An arginine stands out on a strand at the edge of the binding site, with a nonpolar patch close by. The protein that carries it, and the target here, is a putative transcriptional regulator from Paenibacillus.

Target sequence: MIKIKIAEMLGKHKMSRKDLAEATGIRQATVGLLYNEEIKRIEVEWLDKICKVFNCSLTDIIDYYPDDMITEESSYVLQNNKLEEQPHLKRIIRTNE

Starting minibinder, 63 residues: GPEEDPANAVPRLAGPGVRALLAPSGRVVIDIDERATSRNFRRIADRAMEIRRERLRERAAAQ

Modelled complex:
Amino acid sequence: MIKIKIAEMLGKHKMSRKDLAEATGIRQATVGLLYNEEIKRIEVEWLDKICKVFNCSLTDIIDYYPDDMITEESSYVLQNNKLEEQPHLKRIIRTNE
Amino acid sequence: GPEEDPANAVPRLAGPGVRALLAPSGRVVIDIDERATSRNFRRIADRAMEIRRERLRERAAAQ
């Protein structure tokens, strides 16, 4: 599952979800789905507008891990460190656990 | 609503859990499901953003 850092960026910029919706023209309900990481369809225009408001790039709002950063530690979160449960996630590195 | 229905869209890029679609209106959307990973999303989103920028440049040049 992807990680969308909208909540972190709002906190960094001391903005509410309503403030972001007003600044971008994106519906507040849609901003809520982005905030909760529940969204199923993302318009590219939304990403562009959000990046402009935060003065940042796509990599600042959507986390990704290079293949060499993926570790078995991500698997332990899902199953109390039962690494055999999530082999496809073995390469994700947890940086602040 | 503001996004186009998939019946009117042609997929441009696809990967596990991630599809970029170009709607007839010219909007570019990315559909995701539970299989999506940040790596797949980033790869598709980077390309989708590039397509969007090209369309913006074409629009500006046509003015």
């Amino acid at each position: 599952m992807i990680k969308i850092k909208i909540a972190e960026m709002l906190g960094k910029h001391k903005m509410s979800r309503k403030d972001l919706a007003e600044a971008t023209g994106i519906r507040q309900a849609t901003v809520g789905l982005l905030y909760n990481e529940e969204i199923k369809r993302i318009e590219v225009e939304w990403l562009d507008k959000i990046c402009k408001v935060f003065n940042c790039s796509l990599t600042d709002i959507i986390d990704y891990y290079p293949d060499d950063m993926i570790t078995e530690e991500s698997s332990y979160v899902l199953q109390n460190n039962k690494l055999e449960e999530q082999p496809h996630l073995k390469r994700i590195i947890r940086t602040n656990e | 609503g503001p996004e186009e229905d998939p019946a009117n869209a042609v997929p441009r890029l696809a990967g596990p859990g991630v599809r970029a679609l170009l709607a007839p209106s010219g909007r570019v959307v990315i559909d995701i499901d539970e299989r999506a990973t940040s790596r797949n999303f980033r790869r598709i989103a980077d390309r989708a953003m590039e397509i969007r920028r090209e369309r913006l440049r074409e629009r500006a040049a046509a003015q």

The binder's third strand pairs with the target's backbone from Lys40 to Val44, alongside that arginine, Arg41. A binder loop then passes the target's N-terminus and leads into a helix that lies across the nonpolar patch. All structures are models, and the effects on binding are estimates that no experiment has tested. Each step is compared with the template, the best design up to that point.

## Step 1: A36W

Binder Ala36, in the loop before the helix, forms a backbone hydrogen bond with target Met1. With tryptophan in its place, the predicted effect is strongly negative. The variant has no reliable placement on the target, possibly because the loop cannot fit an indole ring while staying close to the N-terminus.

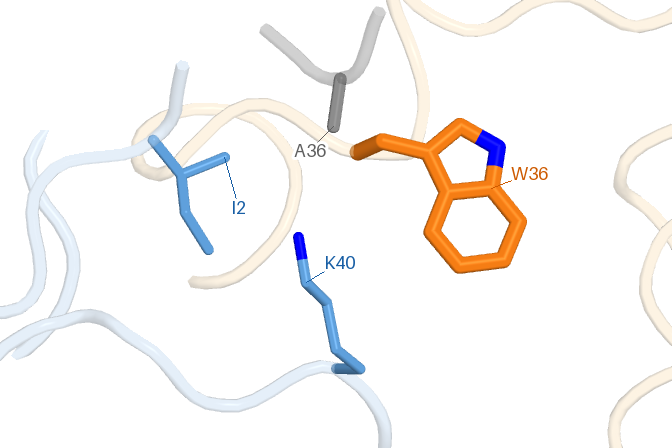
A36W overlaid on the template's pose near target Ile2 and Lys40, with the old side chain in gray, the new one in orange and target residues in blue. These views use one predicted model apiece and draw its polar contacts as dashes; a bond that most other predictions lack is treated as absent in the text.

## Step 2: R12I

This mutation replaces Arg12 in the binder's first strand, which has no lasting contact with the target. The predicted effect is positive, and the variant becomes the template. Ile12 makes no consistent contact either, but the binder shifts: its Arg39 gains a backbone hydrogen bond to target Asp68, and its Met49 leaves target Leu47. The contacts do not explain the gain, which may be indirect.

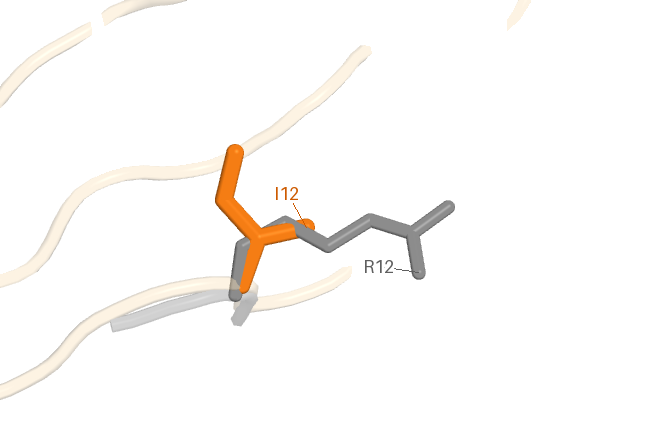
R12I, with the old binder overlaid on the new pose and no target residue near enough to draw.

## Step 3: F41H

Phe41 on the binder's helix nestles among target Ile2, Ile42, Leu47 and Ile62. Changing it to histidine has a strongly negative predicted effect, and no convincing complex emerges. A smaller, polar ring is probably a poor match for these hydrocarbon side chains, which offer its nitrogens no hydrogen-bond partner.

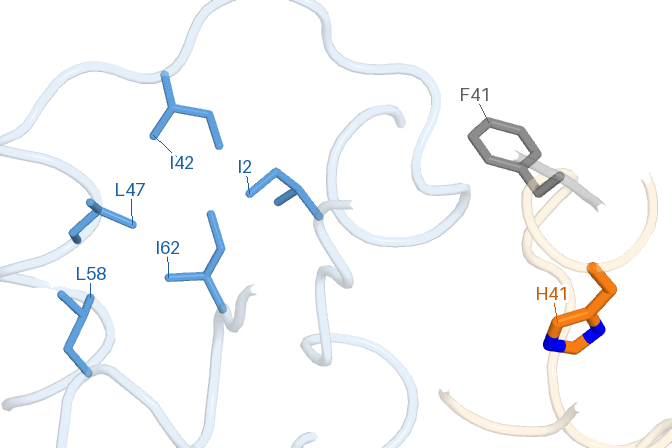
F41H among target Ile2, Ile42, Leu47, Leu58 and Ile62.

## Step 4: D5T

Threonine replaces Asp5, a binder loop residue with no regular partner on the target. The predicted effect is neutral, so the template stays. Thr5 hydrogen-bonds to target Arg41, and in the shifted pose binder Ser38 reaches the backbone of target Lys3 while binder Met49 returns to target Leu47. The bond from binder Arg39 to target Asp68 is lost, so gains and losses may cancel.

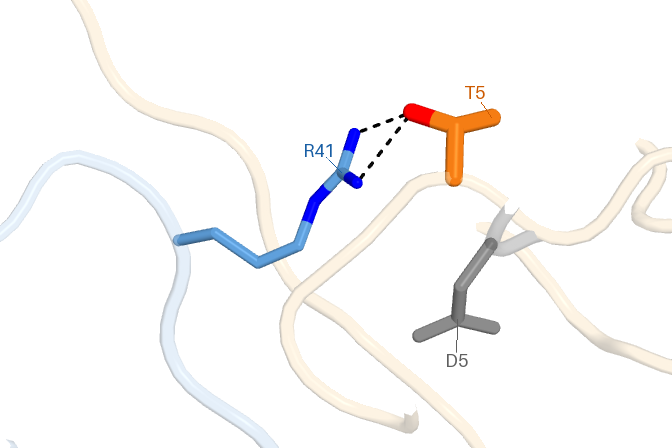
D5T beside target Arg41.

## Step 5: D31E and A36G

Binder Asp31 forms a salt bridge with target Arg41, and binder Ala36 bonds to the backbone of target Met1. For the two mutations together, the predicted effect is negative. Glu31 keeps the bridge and lies against the arginine, and Gly36 keeps the backbone bond, but binder Val29 loses touch with target Glu43. A longer acid or a more flexible loop could be responsible, and this step cannot separate them.

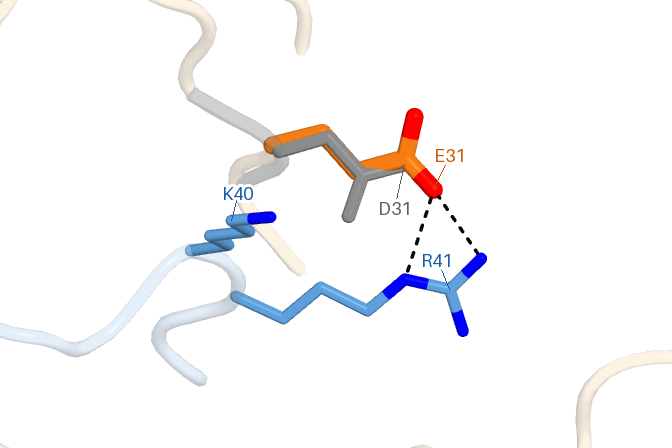
D31E with target Lys40 and Arg41.

## Step 6: A45Y

Ala45 on the binder's helix only grazes target Leu47 and Leu58. Tyrosine here is neutral in its predicted effect and is not kept. The ring rests against target Val44, Leu47 and Leu58, but the binder moves: its Met49 and Arg52 lose packing with target Asp48 and Glu45, respectively, and its Arg39 loses the bond to target Asp68. Binder Arg19 also approaches the like charge of target Arg41. These costs plausibly offset the added packing.

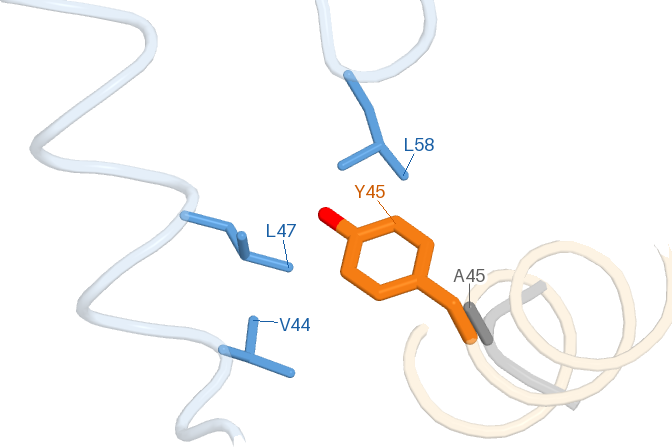
A45Y facing target Val44, Leu47 and Leu58.

## Step 7: D31R and I32L

Both mutations fall in the binder's pairing strand. Asp31 bridges to target Arg41, while Ile32 touches target Ile2 and Lys40 and bonds to the latter's backbone. The predicted effect is negative. Arg31 now puts a positive charge beside the target's arginine, and Leu32 holds on to target Lys40 but not Ile2 as the pose shifts. Repulsion and poorer packing may both contribute.

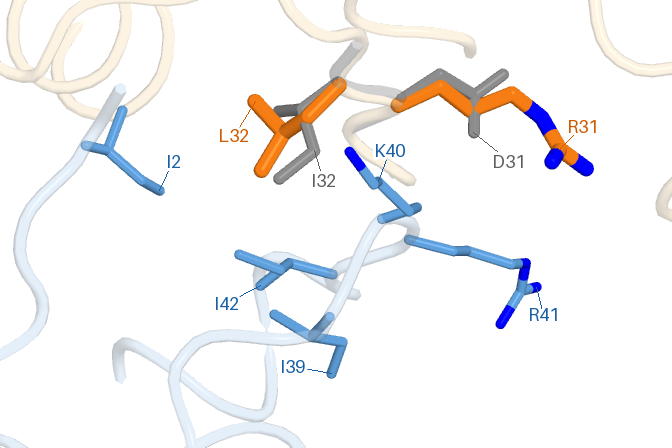
D31R and I32L with target Ile2, Ile39, Lys40, Arg41 and Ile42.

## Step 8: R39T

Arg39, early in the binder's helix, has a backbone hydrogen bond to target Asp68. Swapping it for threonine gives a neutral predicted effect, and the template is unchanged. Thr39 instead touches target Ile70, binder Pro16 meets target Glu73, and binder Ser38 trades the backbone of target Asp63 for that of Lys3. These contacts seem roughly interchangeable.

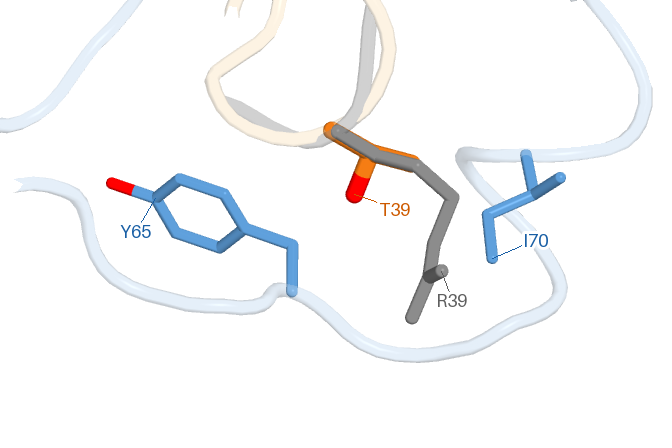
R39T near target Tyr65 and Ile70.

## Step 9: A36Y

Tyrosine takes the place of binder Ala36, the backbone partner of target Met1. The predicted effect is strongly negative, with no dependable bound arrangement. As with tryptophan, the likely cause is a ring too bulky for the space between the loop and the target.

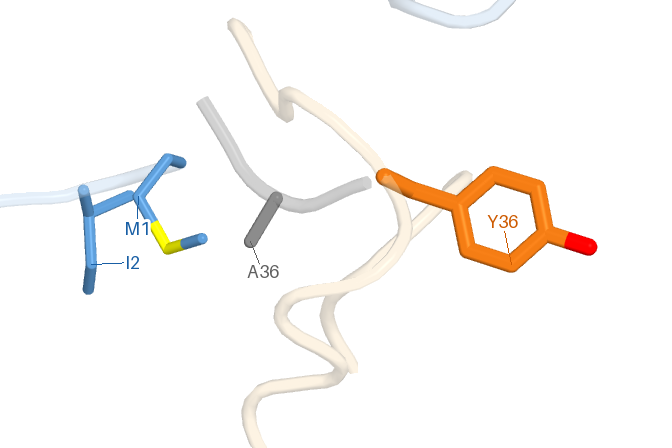
A36Y overlaid on the template's pose near target Met1 and Ile2.

## Step 10: P16D

Pro16 lies in a binder loop and has no persistent target contact in the template. With aspartate, the predicted effect is neutral, and proline stays. Asp16 finds no partner either, which suggests a tolerant position. Elsewhere, binder Met49 regains target Leu47 and binder Arg39 lets go of target Asp68.

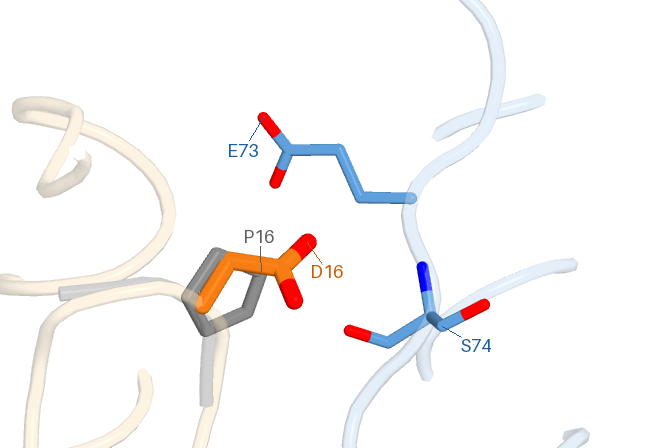
P16D near target Glu73 and Ser74.

## Step 11: I32Q

Binder Ile32 sits against target Ile2 and Lys40 and pairs with the Lys40 backbone. Glutamine produces a large negative predicted effect, and the binder no longer docks convincingly. Since glutamine could make the same backbone bond, the loss probably comes from putting a polar amide where a branched, nonpolar side chain fits.

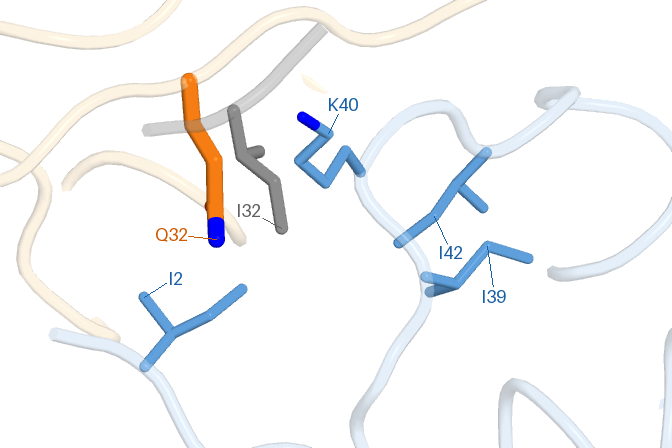
I32Q overlaid on the template's pose with target Ile2, Ile39, Lys40 and Ile42.

## Step 12: N40L and R42I

On the binder's helix, Asn40 has no stable target contact, while Arg42 touches target Thr59 and Ile62 and forms a salt bridge with Asp68. The pair has a positive predicted effect, and both mutations enter the template.

Leu40 still does not engage the target, but binder Ile42 fits against target Leu58, Thr59, Ile62 and Tyr64. The pose adjusts, adding a backbone bond between binder Ala36 and target Ile2 and bringing binder Met49 onto target Leu47. This largely nonpolar surface may suit isoleucine better than arginine, though leucine could also help by stabilizing the helix. Neither mutation is tested alone.

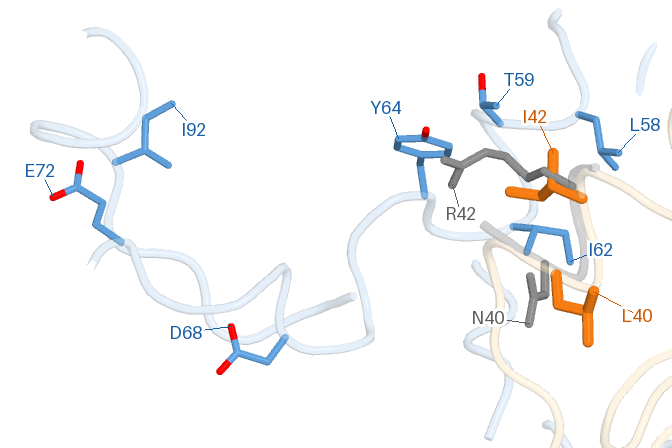
N40L and R42I with target Leu58, Thr59, Ile62, Tyr64, Asp68, Glu72 and Ile92.

## Step 13: S38F

Ser38, at the start of the binder's helix, hydrogen-bonds to the backbone of target Lys3 and Asp63. For phenylalanine, the predicted effect is strongly negative. The ring contacts target Thr59, Ile62, Asp63 and Tyr64 but cannot replace the hydroxyl's bonds. Binder Glu34 and Ala36 also lose backbone bonds to target Met1 and Ile2, respectively, and binder Phe41 leaves target Leu47. The extra bulk appears to push the binder out of position.

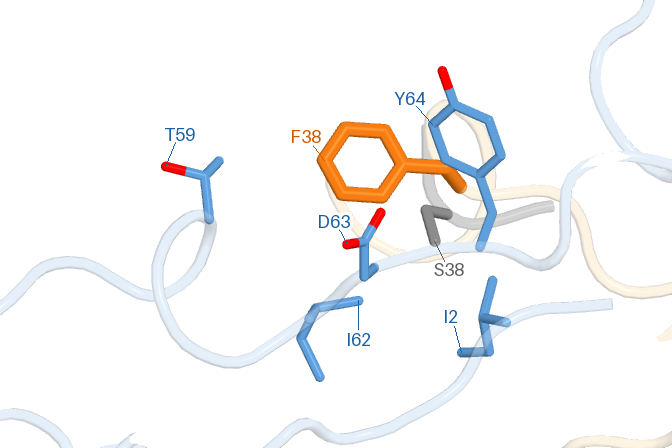
S38F with target Ile2, Thr59, Ile62, Asp63 and Tyr64.

## Step 14: A48E

Ala48 on the binder's helix makes only glancing contact with target Val44. The predicted effect of glutamate is strongly negative, leaving no trustworthy model of the complex. The longer, charged side chain may crowd that valine while being repelled by target Glu43 and Glu45.

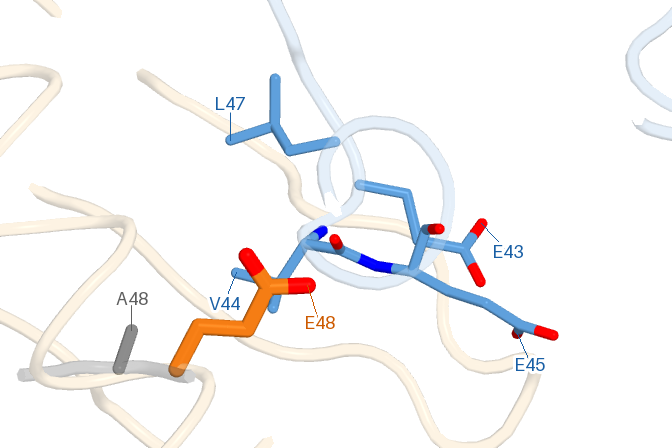
A48E overlaid on the template's pose near target Glu43, Val44, Glu45 and Leu47.

## Step 15: E3L and S38E

Binder Glu3 forms a salt bridge with target Arg27, and binder Ser38 bonds to the backbone of target Lys3 and Asp63. Mutating both has a strongly negative predicted effect. Leu3 has no lasting contact, and Glu38 lies against target Ile2, Ile62, Asp63 and Tyr64 without serine's hydrogen bonds. The pose shifts, and binder Glu34 again loses target Met1. The result fits a need for serine's size and hydroxyl, but the lost salt bridge may also matter.

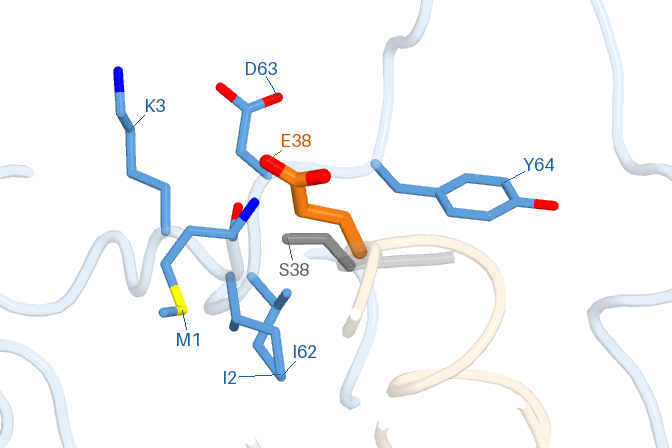
S38E with target Met1, Ile2, Lys3, Ile62, Asp63 and Tyr64.

## Step 16: D31R

Here binder Asp31, the salt-bridge partner of target Arg41, becomes arginine with no accompanying mutation. The predicted effect is strongly negative, and the binder finds no well-defined position. Turning attraction into repulsion is the likely reason. The drop is larger than in step 7, but the templates differ, so this does not show that I32L compensates.

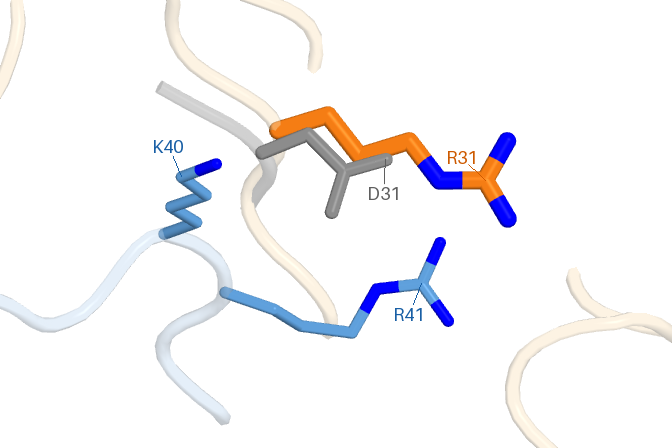
D31R overlaid on the template's pose beside target Lys40 and Arg41.

## Step 17: I30D

Ile30, within the binder's pairing strand, bonds to the backbone of target Ile42 and leans on target Val44. With aspartate, the predicted effect is large and negative, and no credible complex forms in the model. Aspartate is a poor strand former and would bring a charge against the valine, so it probably harms both pairing and packing.

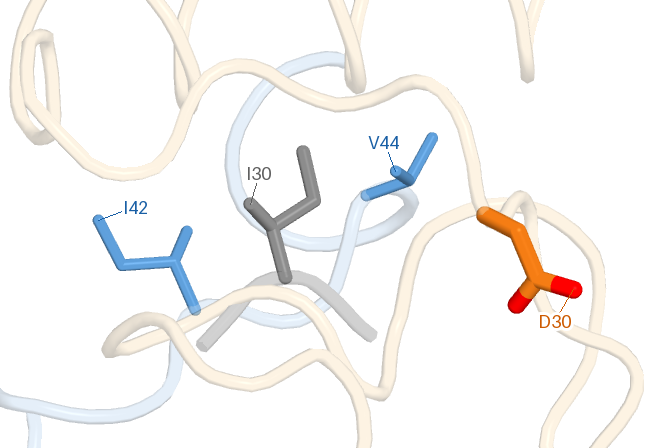
I30D overlaid on the template's pose with target Ile42 and Val44.

## Step 18: T37F

Binder Thr37, just before the helix, touches target Asp67. Phenylalanine here has a strongly negative predicted effect, and the binder's placement becomes uncertain. The ring may be too large for this junction. Threonine also often caps the start of a helix, a role phenylalanine cannot fill.

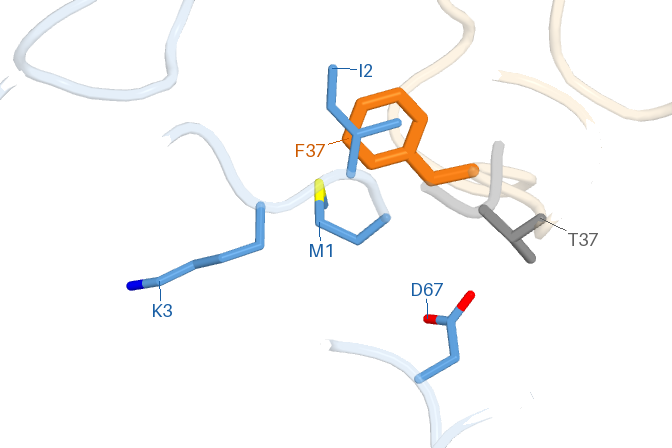
T37F overlaid on the template's pose near target Met1, Ile2, Lys3 and Asp67.

## Step 19: R52W

Arg52, farther along the binder's helix, lies against target Glu45 and forms a salt bridge with it. The predicted effect of tryptophan is positive, and the mutation is kept. Trp52 spreads over target Val44, Glu45 and Asp48, while binder Arg53 gains a salt bridge with that aspartate. Broader packing and the new charge pair probably outweigh the lost bridge.

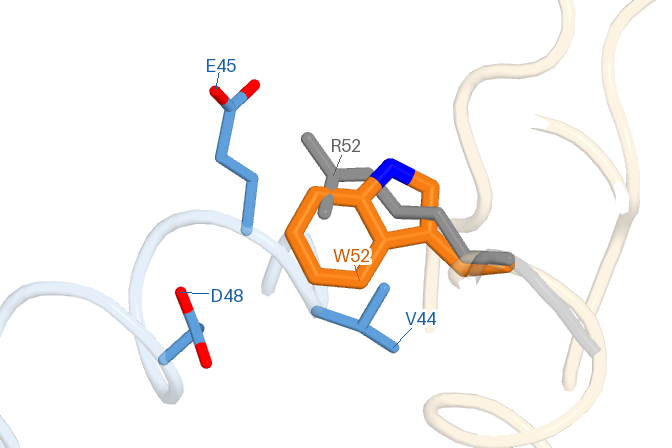
R52W against target Val44, Glu45 and Asp48.

## The resulting design

The best design overall carries R12I, N40L, R42I and R52W. Relative to the start, their combined predicted effect is strongly positive, and the interface is modeled with confidence.

Final sequence: GPEEDPANAVPILAGPGVRALLAPSGRVVIDIDERATSRLFIRIADRAMEIWRERLRERAAAQ

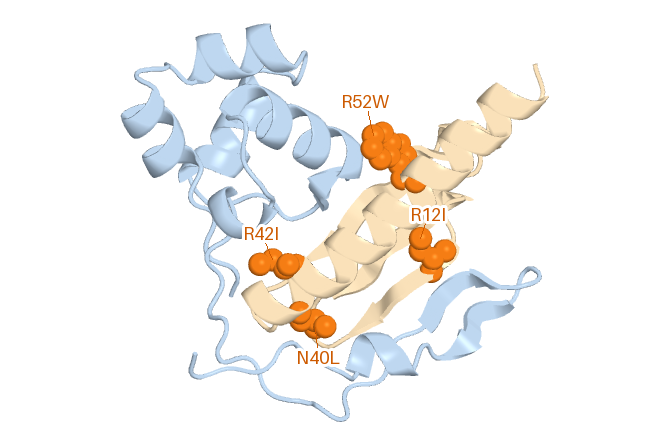
The whole final complex, with the target in pale blue, the binder in pale orange and the side chains that differ from the start as orange spheres.

## What this target wants

The predictions favor a binder strand that pairs with the target's backbone through Val28, Ile30 and Ile32. Positions 30 and 32 do best with branched, nonpolar side chains, and position 31 with an acid facing target Arg41. Where the binder passes the target's N-terminus, the models prefer the small residues Ala36, Thr37 and Ser38, with the serine bonding to the target's backbone.

Along the binder's helix, they favor nonpolar side chains: Phe41 among target Ile2, Ile42, Leu47 and Ile62, and Met49 and Trp52 over target Val44, with binder Arg53 pairing with target Asp48. Binder Ile42 and Leu40 are favored as a pair, and Ile12 without any direct contact.

The changes to avoid in the binder, by these predictions, are aromatic rings at 36 to 38, polar replacements at 30, 32 and 41, a positive charge at 31 and glutamate at 48. New contacts alone, as at positions 5 and 45, bring no predicted gain when others are lost in exchange.